Antibody Fv variants against the FdxN element excision controlling factor protein

Target, the bacterial FdxN element excision controlling factor protein: MDKLNHYRKIIHQILVPYSQIIYNNADIQNRLAFDPQNDQYLVISEGWQQNQRYHDCLIHLEIINEKIWVQCDNTEDGITKELLSAGIAKEDIVLGFHEPKIRQYTGFAVA

Starting Fv, numbered sequentially along each chain: VH: QVQLVQSGAEVKKPGASVKVSCKASGYTFTKYYIHWVRQAPGQGLEWMGYIYIKKAGTKYNEKFKGKATMTSDTSASTAYMELSSLRSDDTAVYYCARSGMKLLQLDYWGQGTTVTVSS VL: DIVMTQSPSTLSASVGDRVTITCKASQSIEFFLAWYQQKPGKAPKLLISDADTLQSGVPSRFSGSGSGTEFTLTISSLQPDDFATYFCQQTLSRTRTFGQGTKLEIK

Co-folded model of the target and the binder:
């Protein structure tokens, strides 16, 4: 269980900084929505742009069967590189935003 | 090597303004935050705010809104902080310091700029 | 604002002593806490990030621990170079806050 607690710490280290980004030319902010009991970790971009409601998922990670599922990644540089650089094993990362049959060609876990 | 080099000491009269510069080198300036931290004589550290260089977005400590203005010049790799309507209790050392997108703490600091406000 | 409270404010100790400095947060900051060392006339230096991660080049006699609201900085065997003022800082909130500082003096 030390591995999963280590992974949870890494997820927090990677995600909390996204909530601190300040967008100068828009009334948009990134908010954290974490549910550690169910291993759900979201960063939501929300606000107003030209009188229109902006609401979108920037990042959605979850832990399923001891692996980190990247369910959503709308970051400029990609969240998967950050996970690898922080020491998460490639076999413990699932690119959940890919349909299942494509995952086998990514070099990451299929499930 | 990452370096933050600040402008030299300033002596000002009450009511004047001062603009402190912080020139960065040794890293990609636009990928980081620059924070400003005040330390009055014999006192602790006081966070004033930060600027995210890439987006020019600012967050100020409420205490310093209207007093401090943080800007940057990406072509010169330089951050600035201007203090307006100086009072004697603005006498302090002002530090710039860097944090990253991934690293929230202040990993590199400038040498400090002493601003003295006296009549 | 998240208030950070350090104790003690001043600590007198001898070379070779084990010293512990405590930092309390007014609400949970998880592990988003940094420790800085400042010597007179110098800029602060980052010692520890994320409560327990030692910065490169910092001697192994320094260690950090804690989570939630209570954190400690420990120096296992005090050296002459360690007499300085130590600050904690929370980094969870956009509005950063420092502790008031702990001055470590030679006894």
């Amino acid at each position: 269980m030390d591995k999963l607690n280590h992974y949870r710490k890494i997820i927090h280290q990677i995600l909390v900084p996204y909530s601190q980004i300040i967008y100068n030319n828009a009334d948009i902010q990134n908010r954290l929505a974490f549910d550690p009991q169910n291993d759900q970790y979201l960063v939501i971009s929300e606000g107003w742009q030209q009188n229109q409601r902006y609401h979108d998922c920037l990042i959605h990670l979850e832990i399923i069967n001891e692996k980190i599922w990247v369910q959503c990644d709308n970051t400029e540089d990609g969240i998967t590189k950050e996970l690898l650089s922080a020491g998460i094993a490639k076999e413990d990362i699932v690119l959940g935003f890919h349909e299942p049959k494509i995952r086998q060609y990514t070099g990451f876990a299929v499930a | 090597q990452v370096q933050l080099v600040q402008s030299g000491a300033e002596v000002k009269k009450p009511g004047a303004s001062v603009k402190v510069s912080c020139k960065a080198s040794g890293y990609t300036f636009t990928k980081y935050y620059i924070h400003w931290v005040r330390q009055a004589p014999g006192q602790g550290l006081e966070w004033m705010g930060y600027i995210y260089i890439k987006k020019a977005g600012t967050k100020y400590n409420e205490k310093f809104k209207g007093k401090a203005t943080m800007t940057s010049d990406t072509s010169a790799s330089t951050a600035y902080m201007e203090l307006s309507s100086l009072r004697s209790d603005d006498t302090a050392v002002y530090y710039c310091a860097r944090s990253g997108m991934k690293l929230l703490q202040l990993d590199y600091w400038g040498q400090g700029t002493t601003v003295t406000v006296s009549s | 604002d998240i208030v950070m409270t350090q104790s003690p404010s001043t600590l007198s100790a001898s070379v070779g002593d084990r010293v512990t400095i405590t930092c309390k947060a007014s609400q949970s900051i998880e592990f988003f806490l940094a420790w800085y060392q400042q010597k007179p006339g110098k800029a602060p230096k980052l010692l520890i990030s994320d409560a327990d991660t030692l910065q490169s080049g910092v001697p192994s006699r320094f260690s950090g621990s804690g989570s939630g609201t209570e954190f400690t900085l420990t120096i296992s065997s005090l050296q002459p170079d360690d007499f300085a003022t130590y600050f904690c800082q929370q980094t969870l909130s956009r509005t950063r806050t420092f502790g008031q500082g702990t001055k470590l003096e030679i006894k």

All structures and binding outcomes below were predicted by computation, and none was measured.

1. Heavy K55R + light T91K. Heavy Lys55 had grazed target Ile22 and Asn24, and the backbone of light Thr91 had hydrogen-bonded to target Gln20. The pair was predicted to destabilize the complex. No reliable pose emerged, so the cause stayed open, though a long, charged lysine may have crowded the site around Gln20.

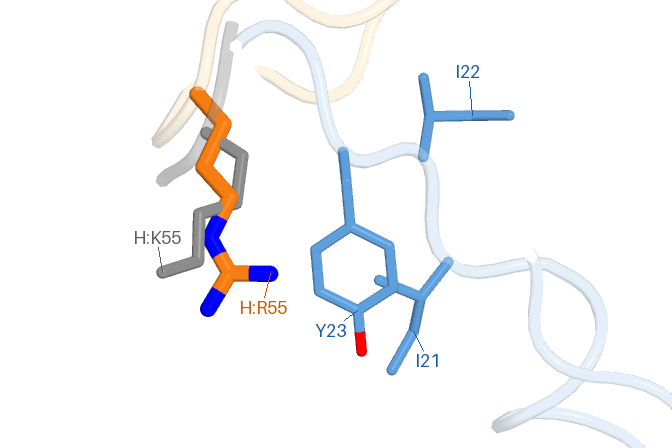
Heavy K55R, with the old side chain in gray, the new one in orange, and target Ile21, Ile22 and Tyr23 in blue. In every panel, a dashed line is a polar contact in that particular model; the text goes by what most predictions agree on, which may be fewer bonds.

2. Light E30L + light R94M. Light Glu30 had hydrogen-bonded to target His12, while light Arg94 had bonded to the backbone of target Ser19 and rested against Gln20 and Ile22. The changes produced much weaker predicted binding. The complex could not be modelled with confidence. Both replacements removed hydrogen-bonding groups, a plausible cost that could not be divided between them.

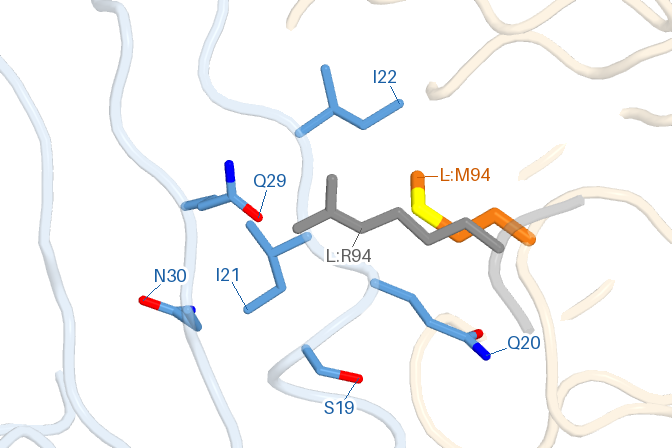
Light R94M beside target Ser19, Gln20 and Ile22.

3. Heavy Y50W + light R94K. Heavy Tyr50 and light Arg94 had hydrogen-bonded to the target backbone, at Gln20 and Ser19 respectively, and both had touched Ile22. Taking on these changes brought a large loss of modelled binding. There was no dependable structure to inspect. Although aromatic character and charge were preserved, either new side chain may have misplaced its hydrogen-bond donor.

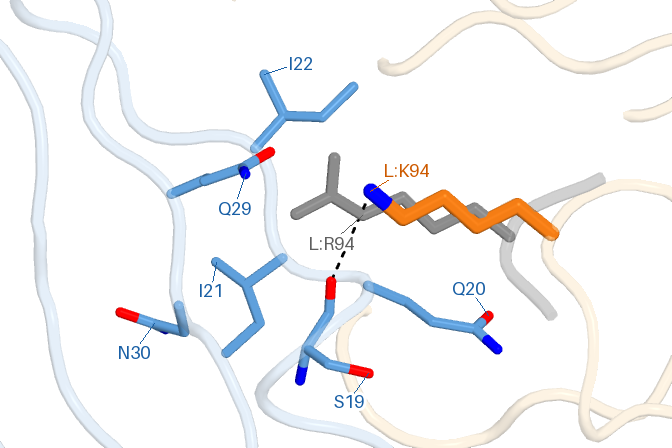
Light R94K with target Ser19, Gln20, Ile21 and Ile22.

4. Heavy K55Y + heavy Q105A. Heavy Lys55 had only brushed target Ile22 and Asn24, and heavy Gln105 had made no lasting contact. The parent was outperformed as a predicted binder, and this variant replaced it. Heavy Tyr55 lay against target Ile21 and Tyr23. Heavy Tyr33 gained contacts with target Gln20 and Ile21, and heavy Met101 with target Pro17, while light Glu30 lost its bond to target His12. An aromatic ring probably suited this hydrophobic loop better than lysine, although a contribution from Ala105 could not be excluded.

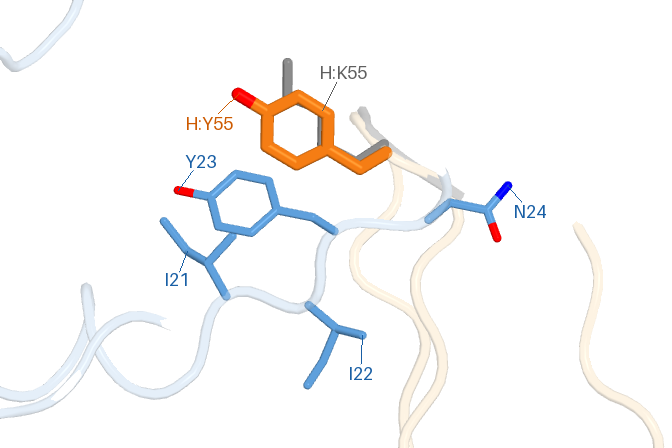
Heavy K55Y near target Ile21, Ile22, Tyr23 and Asn24.

5. Heavy K54T. Heavy Lys54 had formed a salt bridge with target Glu76. The variant's computed affinity came out about even with that of the parent, which was kept. Threonine made no steady contact with the target. The bridge therefore seemed to add little, as often happens when the attraction between charges barely repays the cost of shedding water.

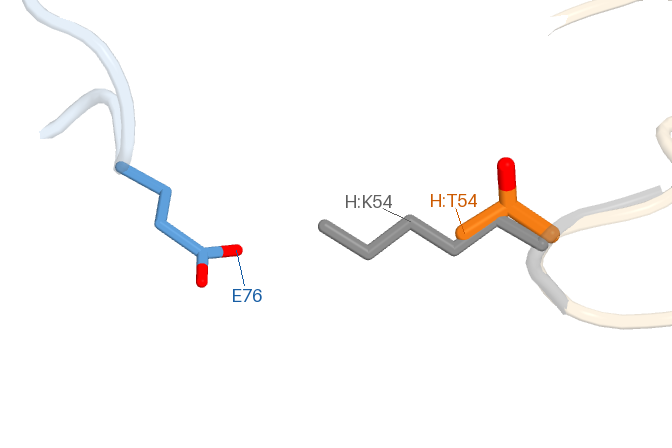
Heavy K54T and target Glu76.

6. Heavy G57L. Heavy Gly57, in CDR-H2, had made glancing contact with target Ile22 and Asn24. Versus the parent, the variant was predicted to be a far weaker binder. It gave no trustworthy pose. There may have been too little room for a large side chain, or the loop may have needed a backbone shape that glycine adopts easily.

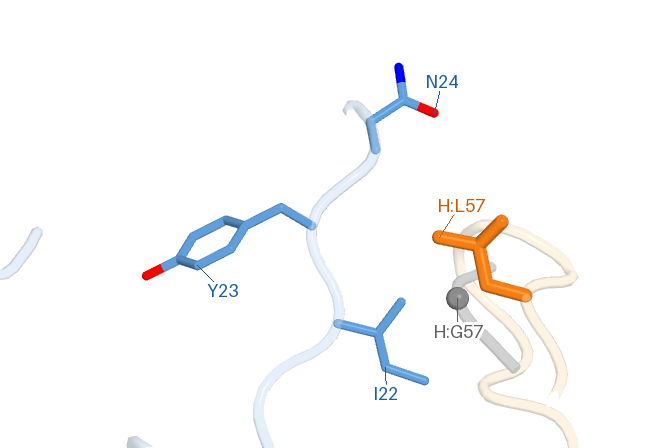
Heavy G57L next to target Ile22, Tyr23 and Asn24.

7. Heavy K54N + heavy L104S. Heavy Lys54 had paired with target Glu76, and heavy Leu104 had packed against target Pro17 and Gln20. The changes strongly destabilized the modelled complex, leaving its contacts uncertain. Since the salt bridge had appeared dispensable in round 5, the likelier cause was the small, polar serine, which could not cover the target helix as leucine had.

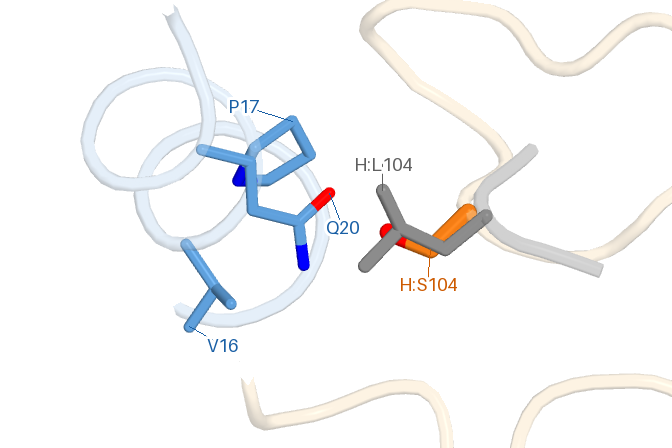
Heavy L104S with target Val16, Pro17 and Gln20.

8. Heavy Y52F + heavy T58W. Heavy Tyr52 had leaned on target Ile21, and heavy Thr58 had scarcely reached target Ile22. The pair produced essentially unaltered predicted binding and was not carried forward. Heavy Phe52 kept the Ile21 contact, heavy Trp58 stayed marginal, and light Arg94 gained a bond to the target backbone at Ile21. The ring at position 52 apparently sufficed without its hydroxyl.

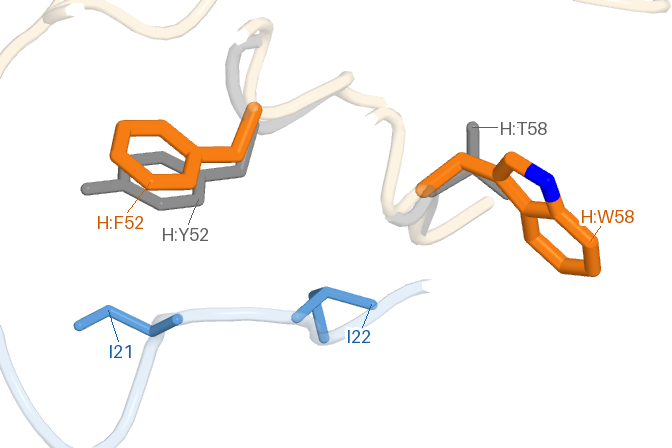
Heavy Y52F + heavy T58W beside target Ile21 and Ile22.

9. Heavy A56G + light R94Q. Heavy Ala56 had skimmed target Asn24, while light Arg94 had bonded to the backbone of target Ser19 and touched Gln20 and Ile22. The result was an improvement in predicted binding, and the variant became the parent. Light Gln94 kept the Ser19 bond and Gln20 packing but not the Ile22 contact, and heavy Gly56 remained peripheral. These contacts did not explain the gain, though they suggested that position 94 needed no positive charge.

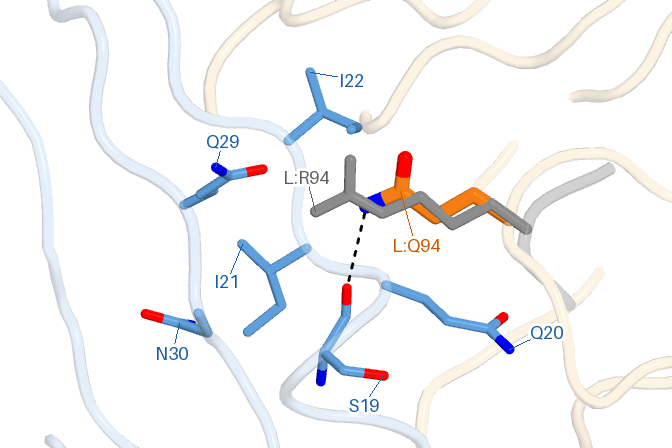
Light R94Q near target Ser19, Gln20 and Ile22.

10. Heavy M101Y + light R96F. Heavy Met101 had nestled against target Pro17, Tyr18 and Ile21, and light Arg96 had hydrogen-bonded to target Gln20. The parent remained by far the better predicted binder. The variant could not be placed reliably on the target. A rigid tyrosine may have fitted poorly where methionine could bend, and phenylalanine had no donor to offer Gln20.

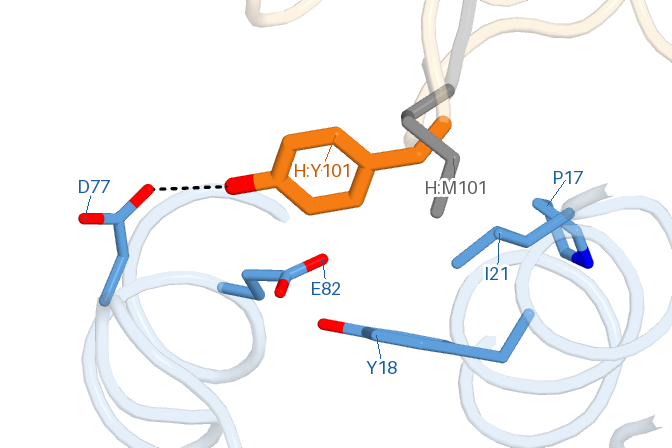
Heavy M101Y with target Pro17, Tyr18, Ile21 and Glu82.

11. Light D50Y + light L92S. Light Asp50 had hydrogen-bonded to target Gln13, while light Leu92 had covered target Val16 and bonded through its backbone to Gln20. The variant's computed affinity came out behind the parent's. Light Tyr50 merely touched Gln13, and light Ser92 kept the backbone bond but lost Val16. Heavy Tyr33 also stopped packing against target Gln20. Lost polar contact, lost hydrophobic cover or both could have been responsible.

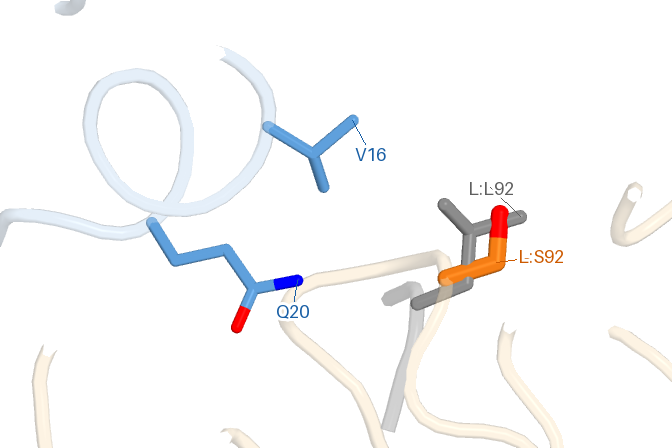
Light L92S next to target Val16 and Gln20.

12. Heavy K54Y + light F32N. Heavy Lys54 had bridged to target Glu76, and light Phe32 had lain across target His12 and Val16. Versus the parent, the variant was expected to be the weaker binder. Heavy Tyr54 found no steady partner, and light Asn32 touched only Val16. Several other contacts shifted, with heavy Met101 leaving target Tyr18 and light Phe31 leaving target Gln13. Given round 5, removing the ring from the helix face was the more likely cost.

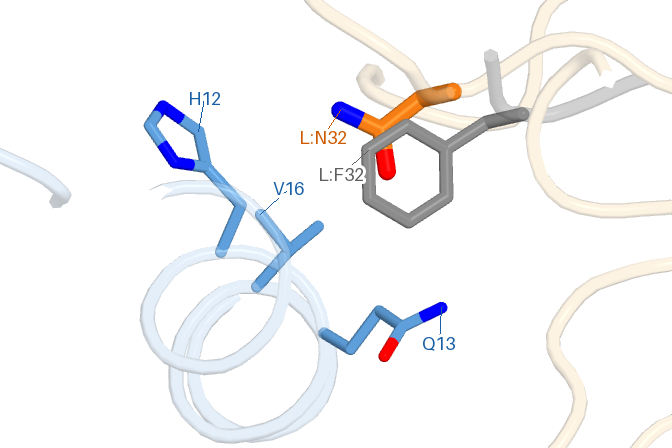
Light F32N beside target His12, Gln13 and Val16.

13. Light F32T + light R96G. Light Phe32 had packed against target His12 and Val16, and light Arg96 had bonded to target Gln20. The pair was predicted to destabilize the complex severely, and no credible pose was obtained. Threonine offered much less hydrophobic surface and glycine no side chain at all, so the hold on both the helix face and Gln20 may have loosened.

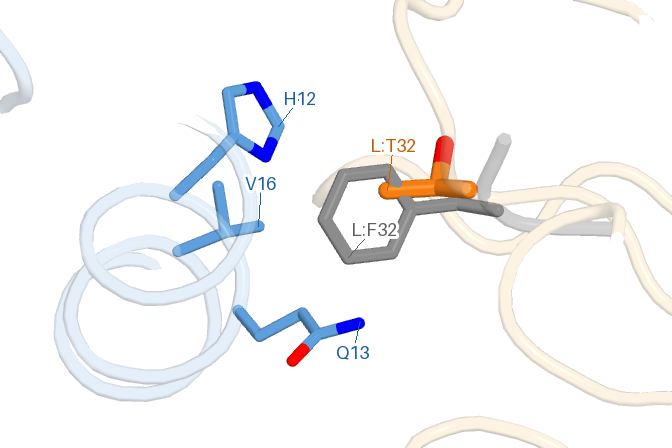
Light F32T with target His12, Gln13 and Val16.

14. Light Q94N. Light Gln94 had hydrogen-bonded to the backbone of target Ser19 and rested on Gln20. The change produced weaker modelled binding. Asparagine kept the packing but lost the bond. With the same amide on a chain one methylene shorter, it probably could not reach the target backbone.

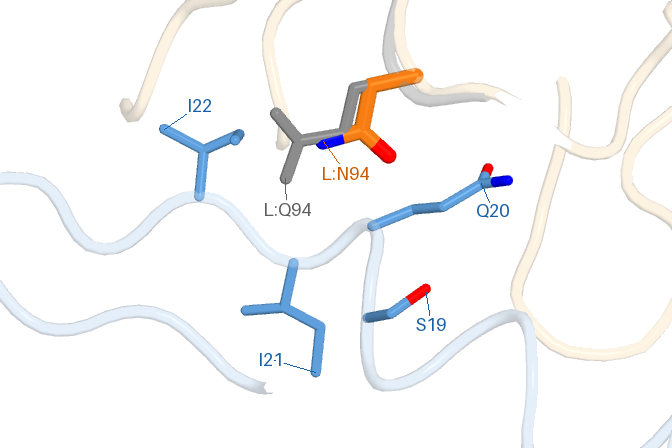
Light Q94N near target Ser19 and Gln20.

15. Heavy Y33F. Heavy Tyr33 had hydrogen-bonded to the target backbone at Gln20 and Ile21 and packed against Gln20. Taking on phenylalanine improved predicted binding, and the variant became the parent. Heavy Phe33 gave up those bonds and packed against both residues, while heavy Tyr50 gained packing against target Gln20. The hydroxyl's bonds may not have repaid the cost of burying it, and its removal perhaps let the rings settle closer.

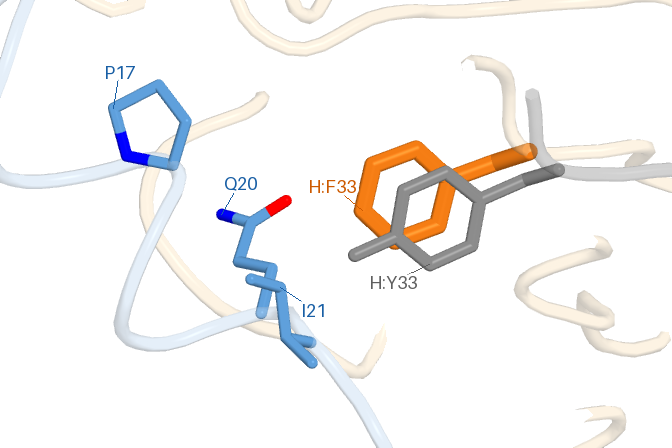
Heavy Y33F beside target Pro17, Gln20 and Ile21.

16. Heavy G57R. Heavy Gly57 had lightly touched target Ile22, Tyr23 and Asn24. The parent stayed the better predicted binder by a wide margin. Heavy Arg57 packed against target Ile22 and Asn24, and heavy Tyr55 also reached Asn24, but heavy Tyr50 and Lys59 lost their packing against target Gln20 and Ile22, respectively. Together with round 6, this suggested that bulk here disturbed the fit of CDR-H2, even when the new side chain made contacts of its own.

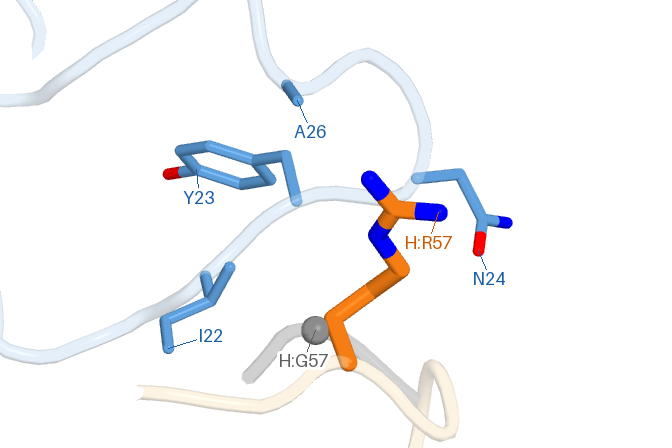
Heavy G57R with target Ile22, Tyr23 and Asn24.

The best design came from round 15 and carried heavy Y33F + K55Y + A56G + Q105A and light R94Q. It was predicted to bind far better than the starting Fv, with a confidently modelled interface.

Final sequence: VH: QVQLVQSGAEVKKPGASVKVSCKASGYTFTKYFIHWVRQAPGQGLEWMGYIYIKYGGTKYNEKFKGKATMTSDTSASTAYMELSSLRSDDTAVYYCARSGMKLLALDYWGQGTTVTVSS VL: DIVMTQSPSTLSASVGDRVTITCKASQSIEFFLAWYQQKPGKAPKLLISDADTLQSGVPSRFSGSGSGTEFTLTISSLQPDDFATYFCQQTLSQTRTFGQGTKLEIK

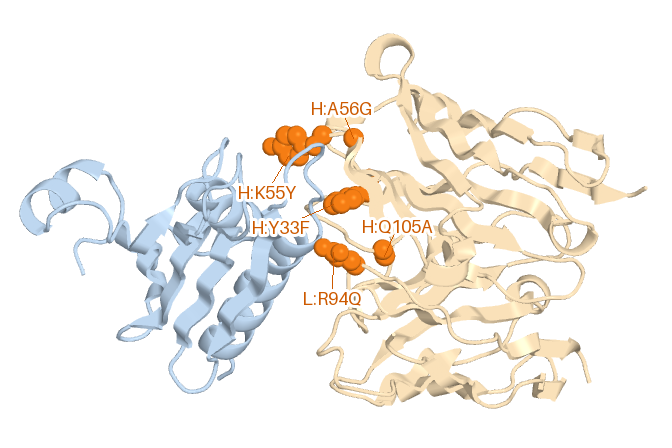
The whole final complex, with the target in pale blue, the binder in pale orange and the side chains that differ from the start as orange spheres.

The predictions favored a binder that surrounded target Gln20 with hydrogen bonds, from heavy Tyr50, light Arg96 and the backbones of light Thr91 and Leu92. Next to these, light position 94 did best with a donor able to reach the backbone of target Ser19, such as glutamine. Hydrophobic side chains covered either flank. Heavy Phe33, Tyr50, Tyr52 and Tyr55 set rings against the target loop from Ile21 to Tyr23, while heavy Met101 and Leu104 and light Phe31, Phe32 and Leu92 lay along the preceding target helix. The salt bridge from heavy Lys54 and the hydroxyl of heavy Tyr52 appeared optional.

The predictions argued most directly against replacing heavy Gly57 with a large residue or shortening light Gln94. On the less certain evidence of paired changes, they also disfavored removing light Arg96 or putting small polar residues at heavy 104, light 32 or light 92.